# Side-chain replacements in a minibinder against a Marinobacterium dehydrogenase

The starting design is a 63-residue minibinder that lays its second helix against a largely helical surface of a dehydrogenase from Marinobacterium. All structures and outcomes described here are computed, and none has been tested by experiment.

The target sequence, possibly one domain of the enzyme: MTDFHTYHLNLLKLAYNNLIKQPPFDDPAITSVDAEFLEQFAALTEGFEQHEPWVYEEGPLLISRLVRAYPHLVHLVARDLFWLFGGDCLHHMPDEELALFSQLDEARAEAERKGEAFDYLAERTRLFN

The starting binder sequence: MKLSEPVKFIYDGEDYDLDEDEAIEMAEKMSKEEREMLIIAIINFDENTKELGELIEKLRKLQ

The predicted pose of the binder on its target:
Amino acid sequence: MTDFHTYHLNLLKLAYNNLIKQPPFDDPAITSVDAEFLEQFAALTEGFEQHEPWVYEEGPLLISRLVRAYPHLVHLVARDLFWLFGGDCLHHMPDEELALFSQLDEARAEAERKGEAFDYLAERTRLFN
Amino acid sequence: MKLSEPVKFIYDGEDYDLDEDEAIEMAEKMSKEEREMLIIAIINFDENTKELGELIEKLRKLQ
Repeated sequence: MTDFHTYHLNLLKLAYNNLIKQPPFDDPAITSVDAEFLEQFAALTEGFEQHEPWVYEEGPLLISRLVRAYPHLVHLVARDLFWLFGGDCLHHMPDEELALFSQLDEARAEAERKGEAFDYLAERTRLFN
Repeated sequence: MKLSEPVKFIYDGEDYDLDEDEAIEMAEKMSKEEREMLIIAIINFDENTKELGELIEKLRKLQ
């Protein structure tokens, strides 16, 4: 069983571990601007792990920078994270994707109201595949 | 029954294209935490494997 928080924390870690292996981030001559992006991504991951509320203000900004400055790397960041942070991130998501994530959120909310455990990973896998 | 098509994903900066036995072998060498990340990579990158739910459950049962 993998809950909502652990699922998304692992997505952040997966994305970071993939990003640091790609240009321009894998270059020993990395610019301060590019290094700052990685530092902000790592800080966002830490803040999410610690349940810090500021991540929902900064997360959309960081995803916007990814899309604008690093379009060749957008595929390394799961769409789930666009949904999680919301706001302007949702403009990058087609209606079909928004509907699936909305359905998944509704299922989780119902399980919570019933006091039932919700295996987020399993439900997400079934709904999207 | 075995997965009918390989799973494709990106993990730690590397592209993978593994059949079921290869995916299980890779997961067996991982810690629990690494395996959880591997499972999520498979779910989020693989677009075409219909038997994914069965593979995911097999990987989750590896202790």

Along that helix, binder Met37, Ile40 and Ala41 cover a patch formed by target Tyr7, Asn10, Leu11, Lys13 and Leu14. Binder Ile39 and Ile43 meet target Leu121, while binder Asn44 hydrogen-bonds to target Tyr7 and Arg124, and binder Phe45 rests on target Leu76. From the first strand and the following loop, binder Ile10, Asp12 and Gly13 make backbone hydrogen bonds to target Asn18. In the third helix, binder Arg60 forms a salt bridge with target Asp119.

Each step alters the best binder so far, called the parent, and is judged against it.

## Step 1: Glutamate, histidine and isoleucine in place of Asp12, Asn44 and Phe45

With glutamate in place of Asp12, histidine in place of Asn44 and isoleucine in place of Phe45, the binder is predicted to fall far short of the parent. The original residues reach target Asn18, Tyr7, Arg124 and Leu76, among others. The variant cannot be placed reliably, so its contacts are unknown and no single replacement can be blamed.

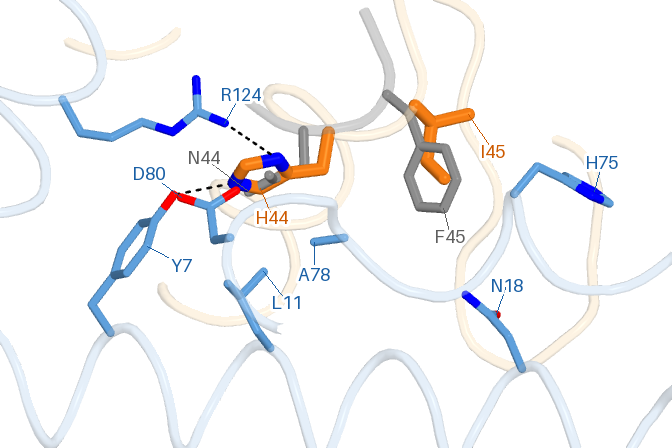
Histidine and isoleucine in place of Asn44 and Phe45, with old side chains gray, new ones orange and target residues, including Tyr7, Ala78 and Arg124, blue. The close-ups each come from a single predicted structure, whose polar contacts are dashed; the text follows the consensus of the predictions, so the two can differ.

## Step 2: Serine in place of Met37

In the variant with serine in place of Met37, predicted recognition of the target is far poorer. Methionine lies across target Asn10, Lys13 and Leu14, a patch that serine only grazes. Two hydrogen bonds elsewhere also disappear, and the contacts gained do not compensate. Serine is probably too small and polar to cover this surface.

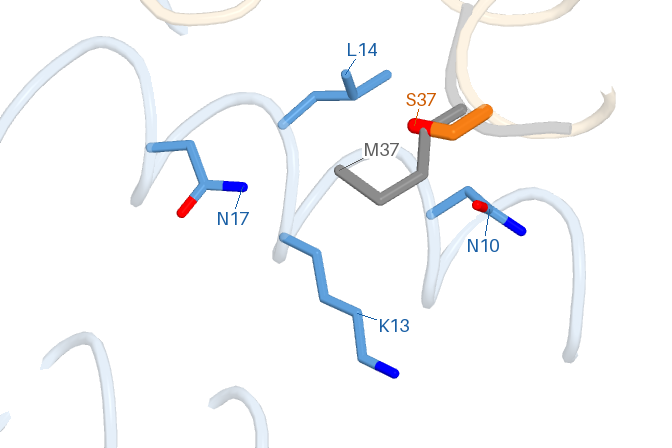
Serine in place of Met37, beside target Asn10, Lys13 and Leu14.

## Step 3: Histidine, tryptophan and threonine in place of Asp12, Gly13 and Asp46

Histidine in place of Asp12, tryptophan in place of Gly13 and threonine in place of Asp46 give what is expected to be a much worse binder. The parent's loop bonds through its backbone to target Asn18 and Lys21, but the variant has no dependable binding mode. Tryptophan may distort that loop, although its effect is not isolated.

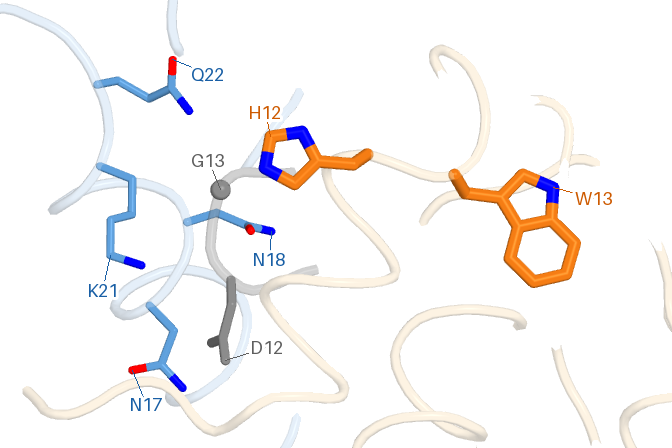
Histidine and tryptophan in place of Asp12 and Gly13, overlaid on the parent's pose near target Asn18 and Lys21.

## Step 4: Lysine in place of Arg60

Once lysine is introduced in place of Arg60, modelled binding weakens. The charge is conserved, yet the salt bridge to target Asp119 is lost, as is the packing of binder Ile39 against target Leu121. Arginine's longer reach and forked tip may be what the bridge requires.

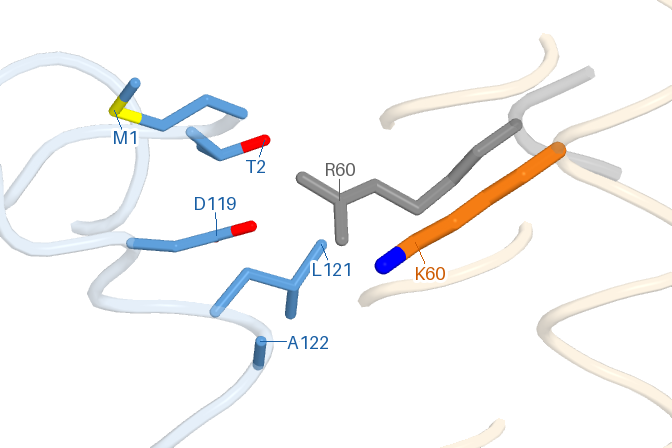
Lysine in place of Arg60, near target Asp119 and Leu121.

## Step 5: Leucine, isoleucine and histidine in place of Ile10, Met37 and Asn44

Assessed with leucine in place of Ile10, isoleucine in place of Met37 and histidine in place of Asn44, the binder underperforms the parent in prediction. Binder Leu10 keeps its backbone bond but leaves target Leu76, while Ile37 retains methionine's partners. His44 trades bonds to target Tyr7 and Arg124 for one to the backbone of target His75. The individual effects cannot be separated.

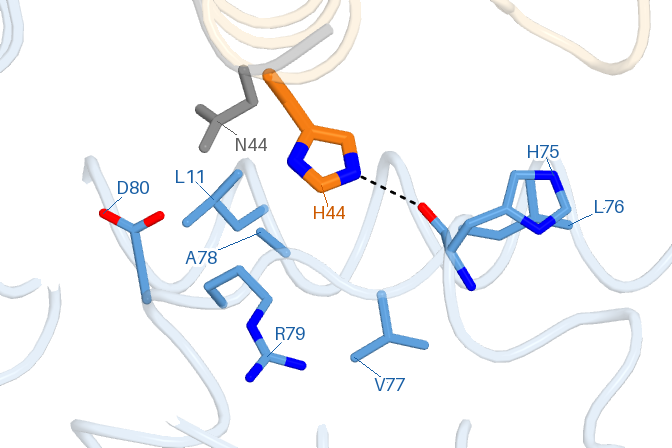
Histidine in place of Asn44, near target His75, Leu76 and Ala78.

## Step 6: Asparagine in place of Tyr11

With asparagine in place of Tyr11, computed recognition is much poorer. Tyrosine only brushes target Leu14 and Asn18, yet without it no reliable complex emerges. Such light contacts do not explain the loss; the ring may instead support the binder's own strand and loop.

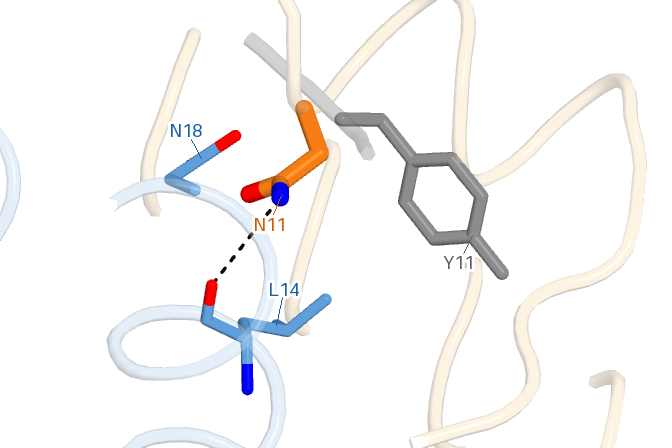
Asparagine in place of Tyr11, beside target Leu14 and Asn18.

## Step 7: Glutamine in place of Asn44

Glutamine in place of Asn44 yields a better binder by prediction. The hydrogen bonds to target Tyr7 and Arg124 give way to one with the backbone of target Leu76, and contact with target Ala78 remains. The extra methylene plausibly lets the amide reach the main chain, a less mobile partner than a side chain. This variant replaces the starting design as the parent.

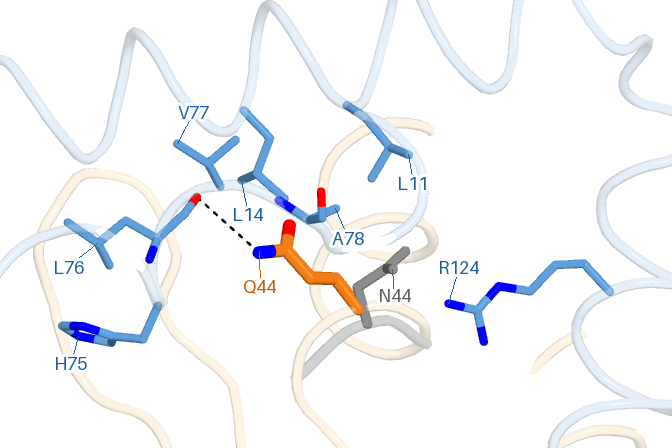
Glutamine in place of Asn44, among target Leu76, Ala78 and Arg124.

## Step 8: Tyrosine in place of Ile56

Once tyrosine stands in place of Ile56, binding is predicted to be weaker. Isoleucine scarcely reaches the target, whereas the ring settles against target Leu121 and Ala122. However, binder Ile39 and Ile43 each lose a packing partner, and Gln44 loses its hydrogen bond. The added bulk appears to unseat the second helix.

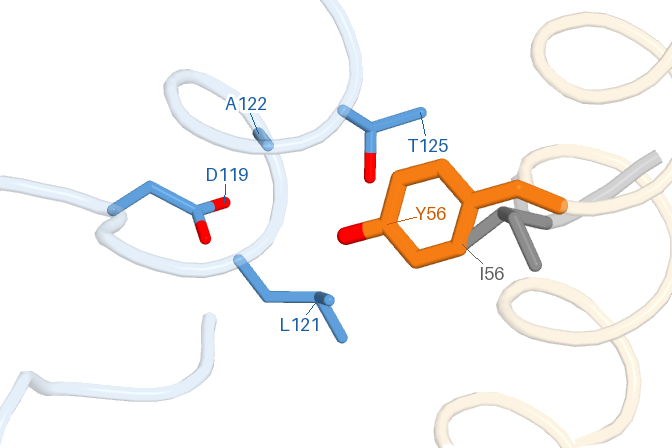
Tyrosine in place of Ile56, beside target Leu121, Ala122 and Thr125.

## Step 9: Methionine in place of Ile40

Carrying methionine in place of Ile40, the binder is expected to underperform the parent. Both side chains contact target Tyr7, Asn10 and Leu11. Binder Gln44 gains a bond to the backbone of target His75, but binder Ile39 parts from target Leu121. A longer, more flexible chain may fit this central site less well.

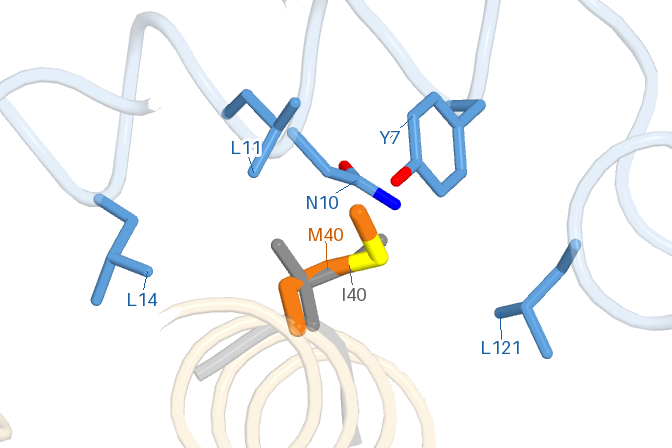
Methionine in place of Ile40, facing target Tyr7, Asn10 and Leu11.

## Step 10: Serine in place of Gly13

In the variant with serine in place of Gly13, modelled recognition is far poorer. Glycine bonds through its backbone to target Asn18, while the variant finds no convincing position on the target. The loop may need a conformation that glycine, lacking a side chain, adopts most easily.

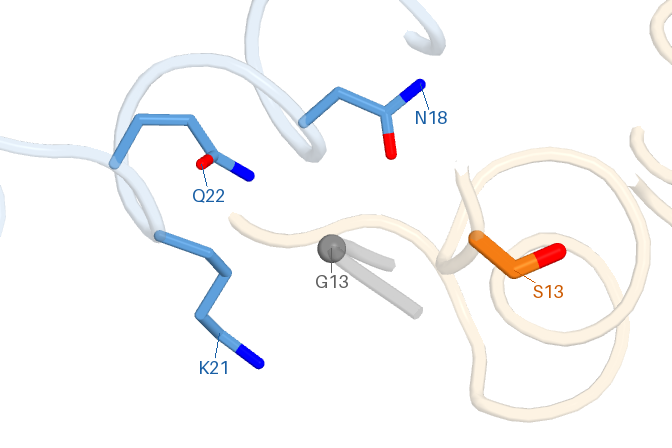
Serine in place of Gly13, overlaid on the parent's pose near target Asn18, Lys21 and Gln22.

## Step 11: Phenylalanine, asparagine and methionine in place of Tyr11, Glu36 and Arg60

Phenylalanine in place of Tyr11, asparagine in place of Glu36 and methionine in place of Arg60 make a much worse predicted binder. Phe11 lies against target Leu14 and position 36 stays marginal, but uncharged Met60 cannot form the salt bridge with target Asp119. Binder Ile10 and Gln44 also lose hydrogen bonds. The missing bridge is a plausible contributor, though not an isolated one.

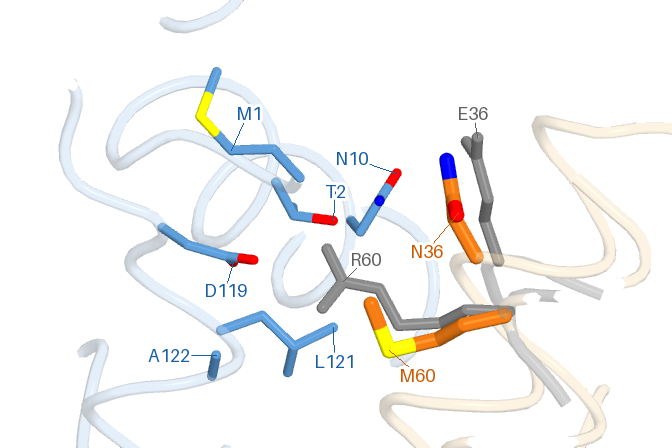
Methionine and asparagine in place of Arg60 and Glu36, with target Asn10, Asp119 and Leu121.

## Step 12: Asparagine, isoleucine and valine in place of Asp12, Met37 and Ile40

Once asparagine is introduced in place of Asp12, isoleucine in place of Met37 and valine in place of Ile40, predicted binding tightens. Asn12 keeps the backbone bond to target Asn18 but not to Lys21, and Ile37 preserves methionine's contacts. Val40, although smaller, adds target Leu14 to its partners, and binder Gln44 gains a bond to the backbone of target His75. Compact branched side chains may seat the helix more snugly, but the credit belongs to the set. All three join Gln44 in the new parent.

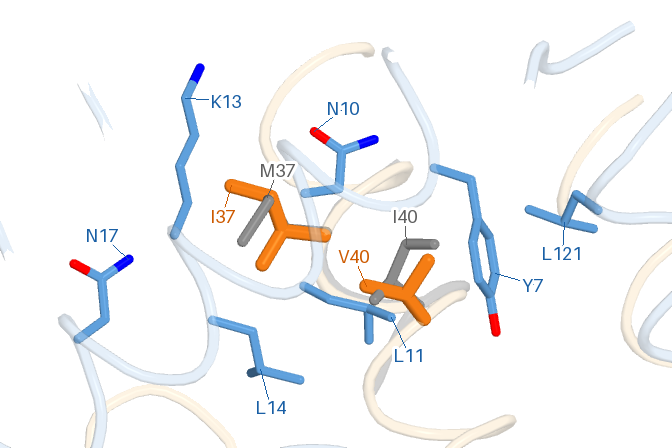
Valine and isoleucine in place of Ile40 and Met37, facing target Tyr7, Asn10, Leu11 and Leu14.

## Step 13: Phenylalanine in place of Tyr11

With phenylalanine in place of Tyr11, the binder is predicted to perform like the parent, which is retained. Either ring only skims target Leu14 and Asn18, so the hydroxyl seems dispensable. This suggests that the loss in step 11 comes from the other replacements, although the parent differs.

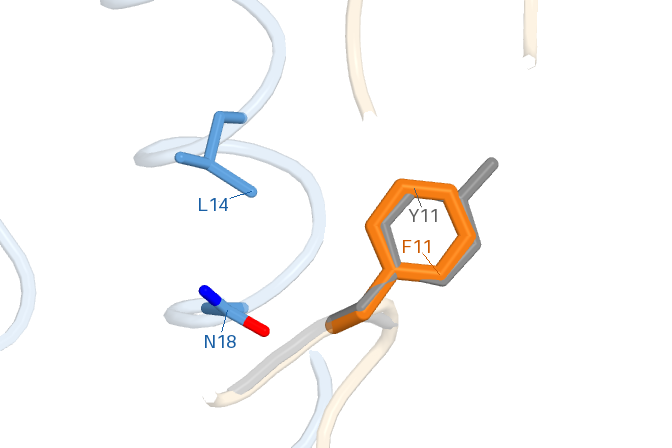
Phenylalanine in place of Tyr11, beside target Leu14 and Asn18.

## Step 14: Valine, glutamine and tyrosine in place of Ile42, Glu47 and Asn48

In the variant with valine in place of Ile42, glutamine in place of Glu47 and tyrosine in place of Asn48, computed recognition is poorer. Neither Val42 nor Gln47 engages the target steadily. Tyr48 hydrogen-bonds to target Arg124 and lies against target Phe128 and Asn129, where asparagine makes little contact. These gains do not explain the decline, which might arise within the binder's own fold.

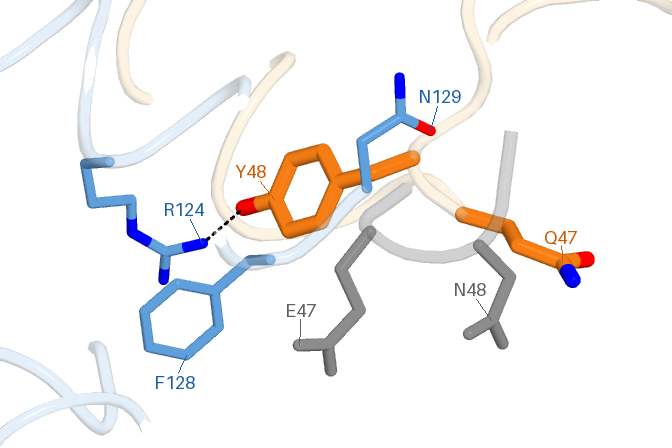
Tyrosine and glutamine in place of Asn48 and Glu47, near target Arg124, Phe128 and Asn129.

## Step 15: Glutamine in place of Glu47

Glutamine in place of Glu47 is, by prediction, probably a neutral change, and it is not carried forward. Both residues sit loosely beside target Phe128 and Asn129, where the charge seems to matter little. Suspicion for step 14 therefore shifts toward binder positions 42 and 48.

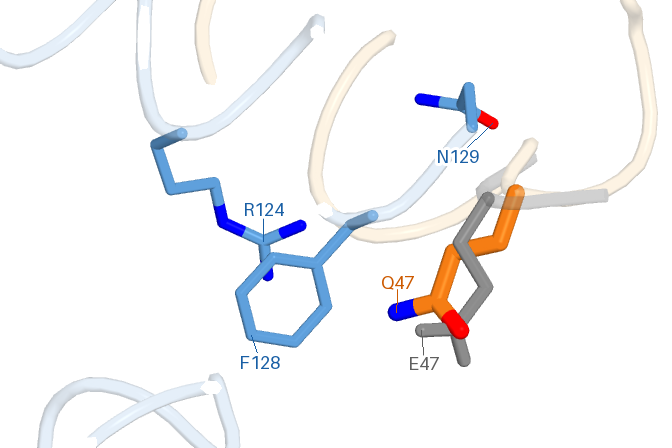
Glutamine in place of Glu47, near target Arg124, Phe128 and Asn129.

## Step 16: Methionine in place of Phe45

Once methionine is put in place of Phe45, modelled binding becomes weaker. The parent's ring rests on target His75 and Leu76, whereas methionine holds no lasting contact. Hydrophobicity alone seems insufficient here, and a broad, rigid ring probably fits better.

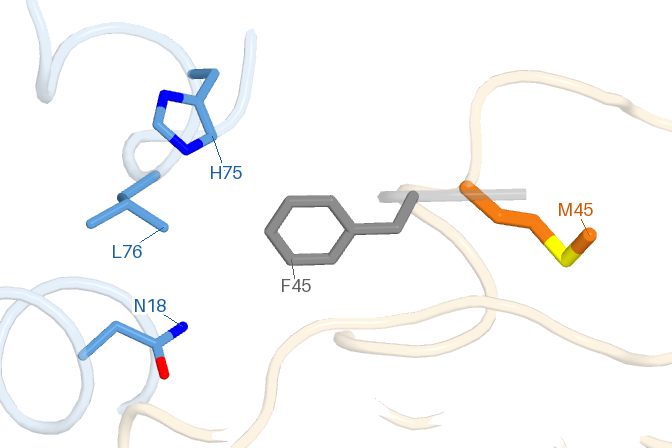
Methionine in place of Phe45, near target His75 and Leu76.

## Step 17: Valine, glutamine and lysine in place of Ile43, Glu47 and Arg60

Assessed with valine in place of Ile43, glutamine in place of Glu47 and lysine in place of Arg60, the binder is predicted to trail the parent. Val43 still meets target Leu121 and Arg124, and Gln47 makes no stable contact. Lys60 bonds to target Thr2, but the bridge to target Asp119 is gone. Steps 4 and 15 point to lysine as the likeliest cause, without clearing valine.

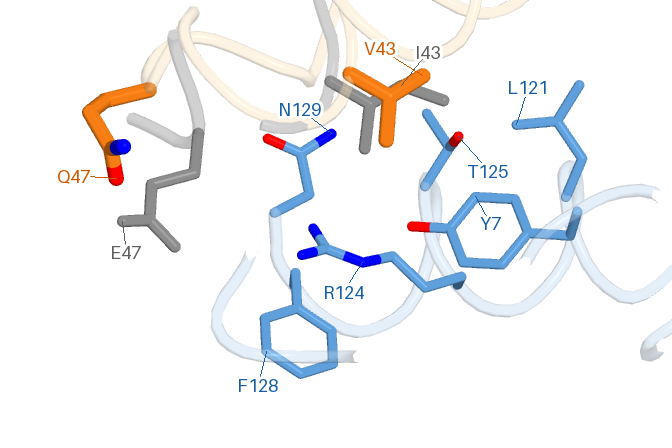
Valine and glutamine in place of Ile43 and Glu47, with target Leu121, Arg124 and Phe128.

## Step 18: Serine in place of Lys29

In the variant with serine in place of Lys29, predicted recognition is intact. Neither residue, in the binder's first helix, makes sustained contact with the target, which fits the lack of effect. The parent is kept.

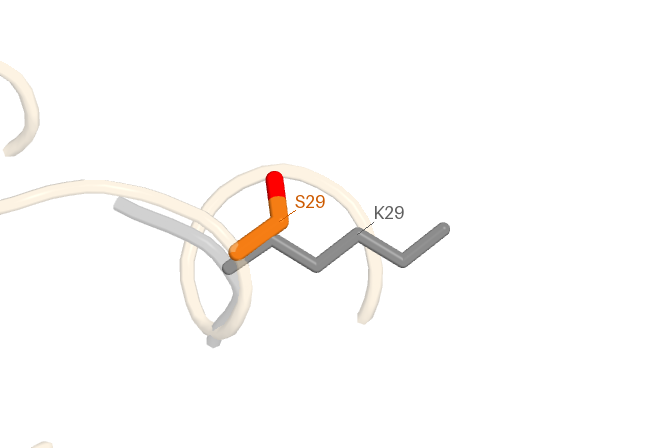
Serine in place of Lys29, with no target residue near enough to draw.

## The final design and what the target favors

The best design is the one from step 12, and its predicted binding is far better than that of the start, with a confidently modelled interface. It carries asparagine in place of Asp12, isoleucine in place of Met37, valine in place of Ile40 and glutamine in place of Asn44.

The final binder sequence: MKLSEPVKFIYNGEDYDLDEDEAIEMAEKMSKEEREILIVAIIQFDENTKELGELIEKLRKLQ

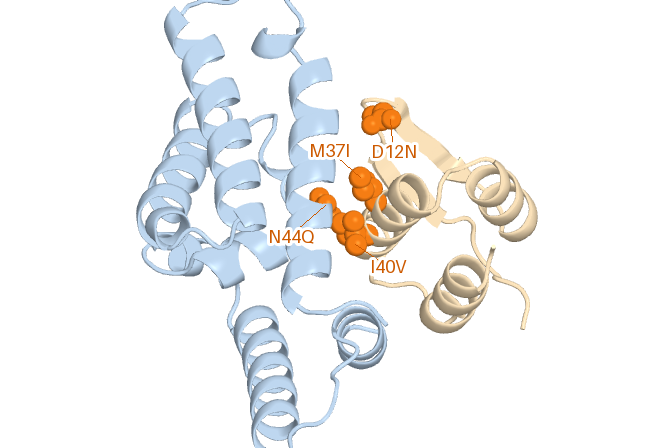
The final complex, with the target pale blue, the binder pale orange and the side chains that differ from the start as orange spheres.

The predictions favor a compact hydrophobic face on the binder's second helix. Ile37, Val40 and Ala41 cover the target helix around Leu14, while binder Ile39 and Ile43 hold target Leu121. Further along, they favor glutamine at position 44, reaching the target backbone near His75, and an aromatic ring at 45. Away from this helix, they favor arginine at 60 for target Asp119, and backbone bonds from positions 10, 12 and 13 to target Asn18, apparently supported by an aromatic residue at 11 and glycine at 13.

They disfavor serine at binder positions 13 or 37, asparagine at 11, methionine at 40 or 45, lysine at 60 and tyrosine at 56. Extra contacts at the rim bring no predicted gain in these steps, and a close fit of the second helix appears to matter more.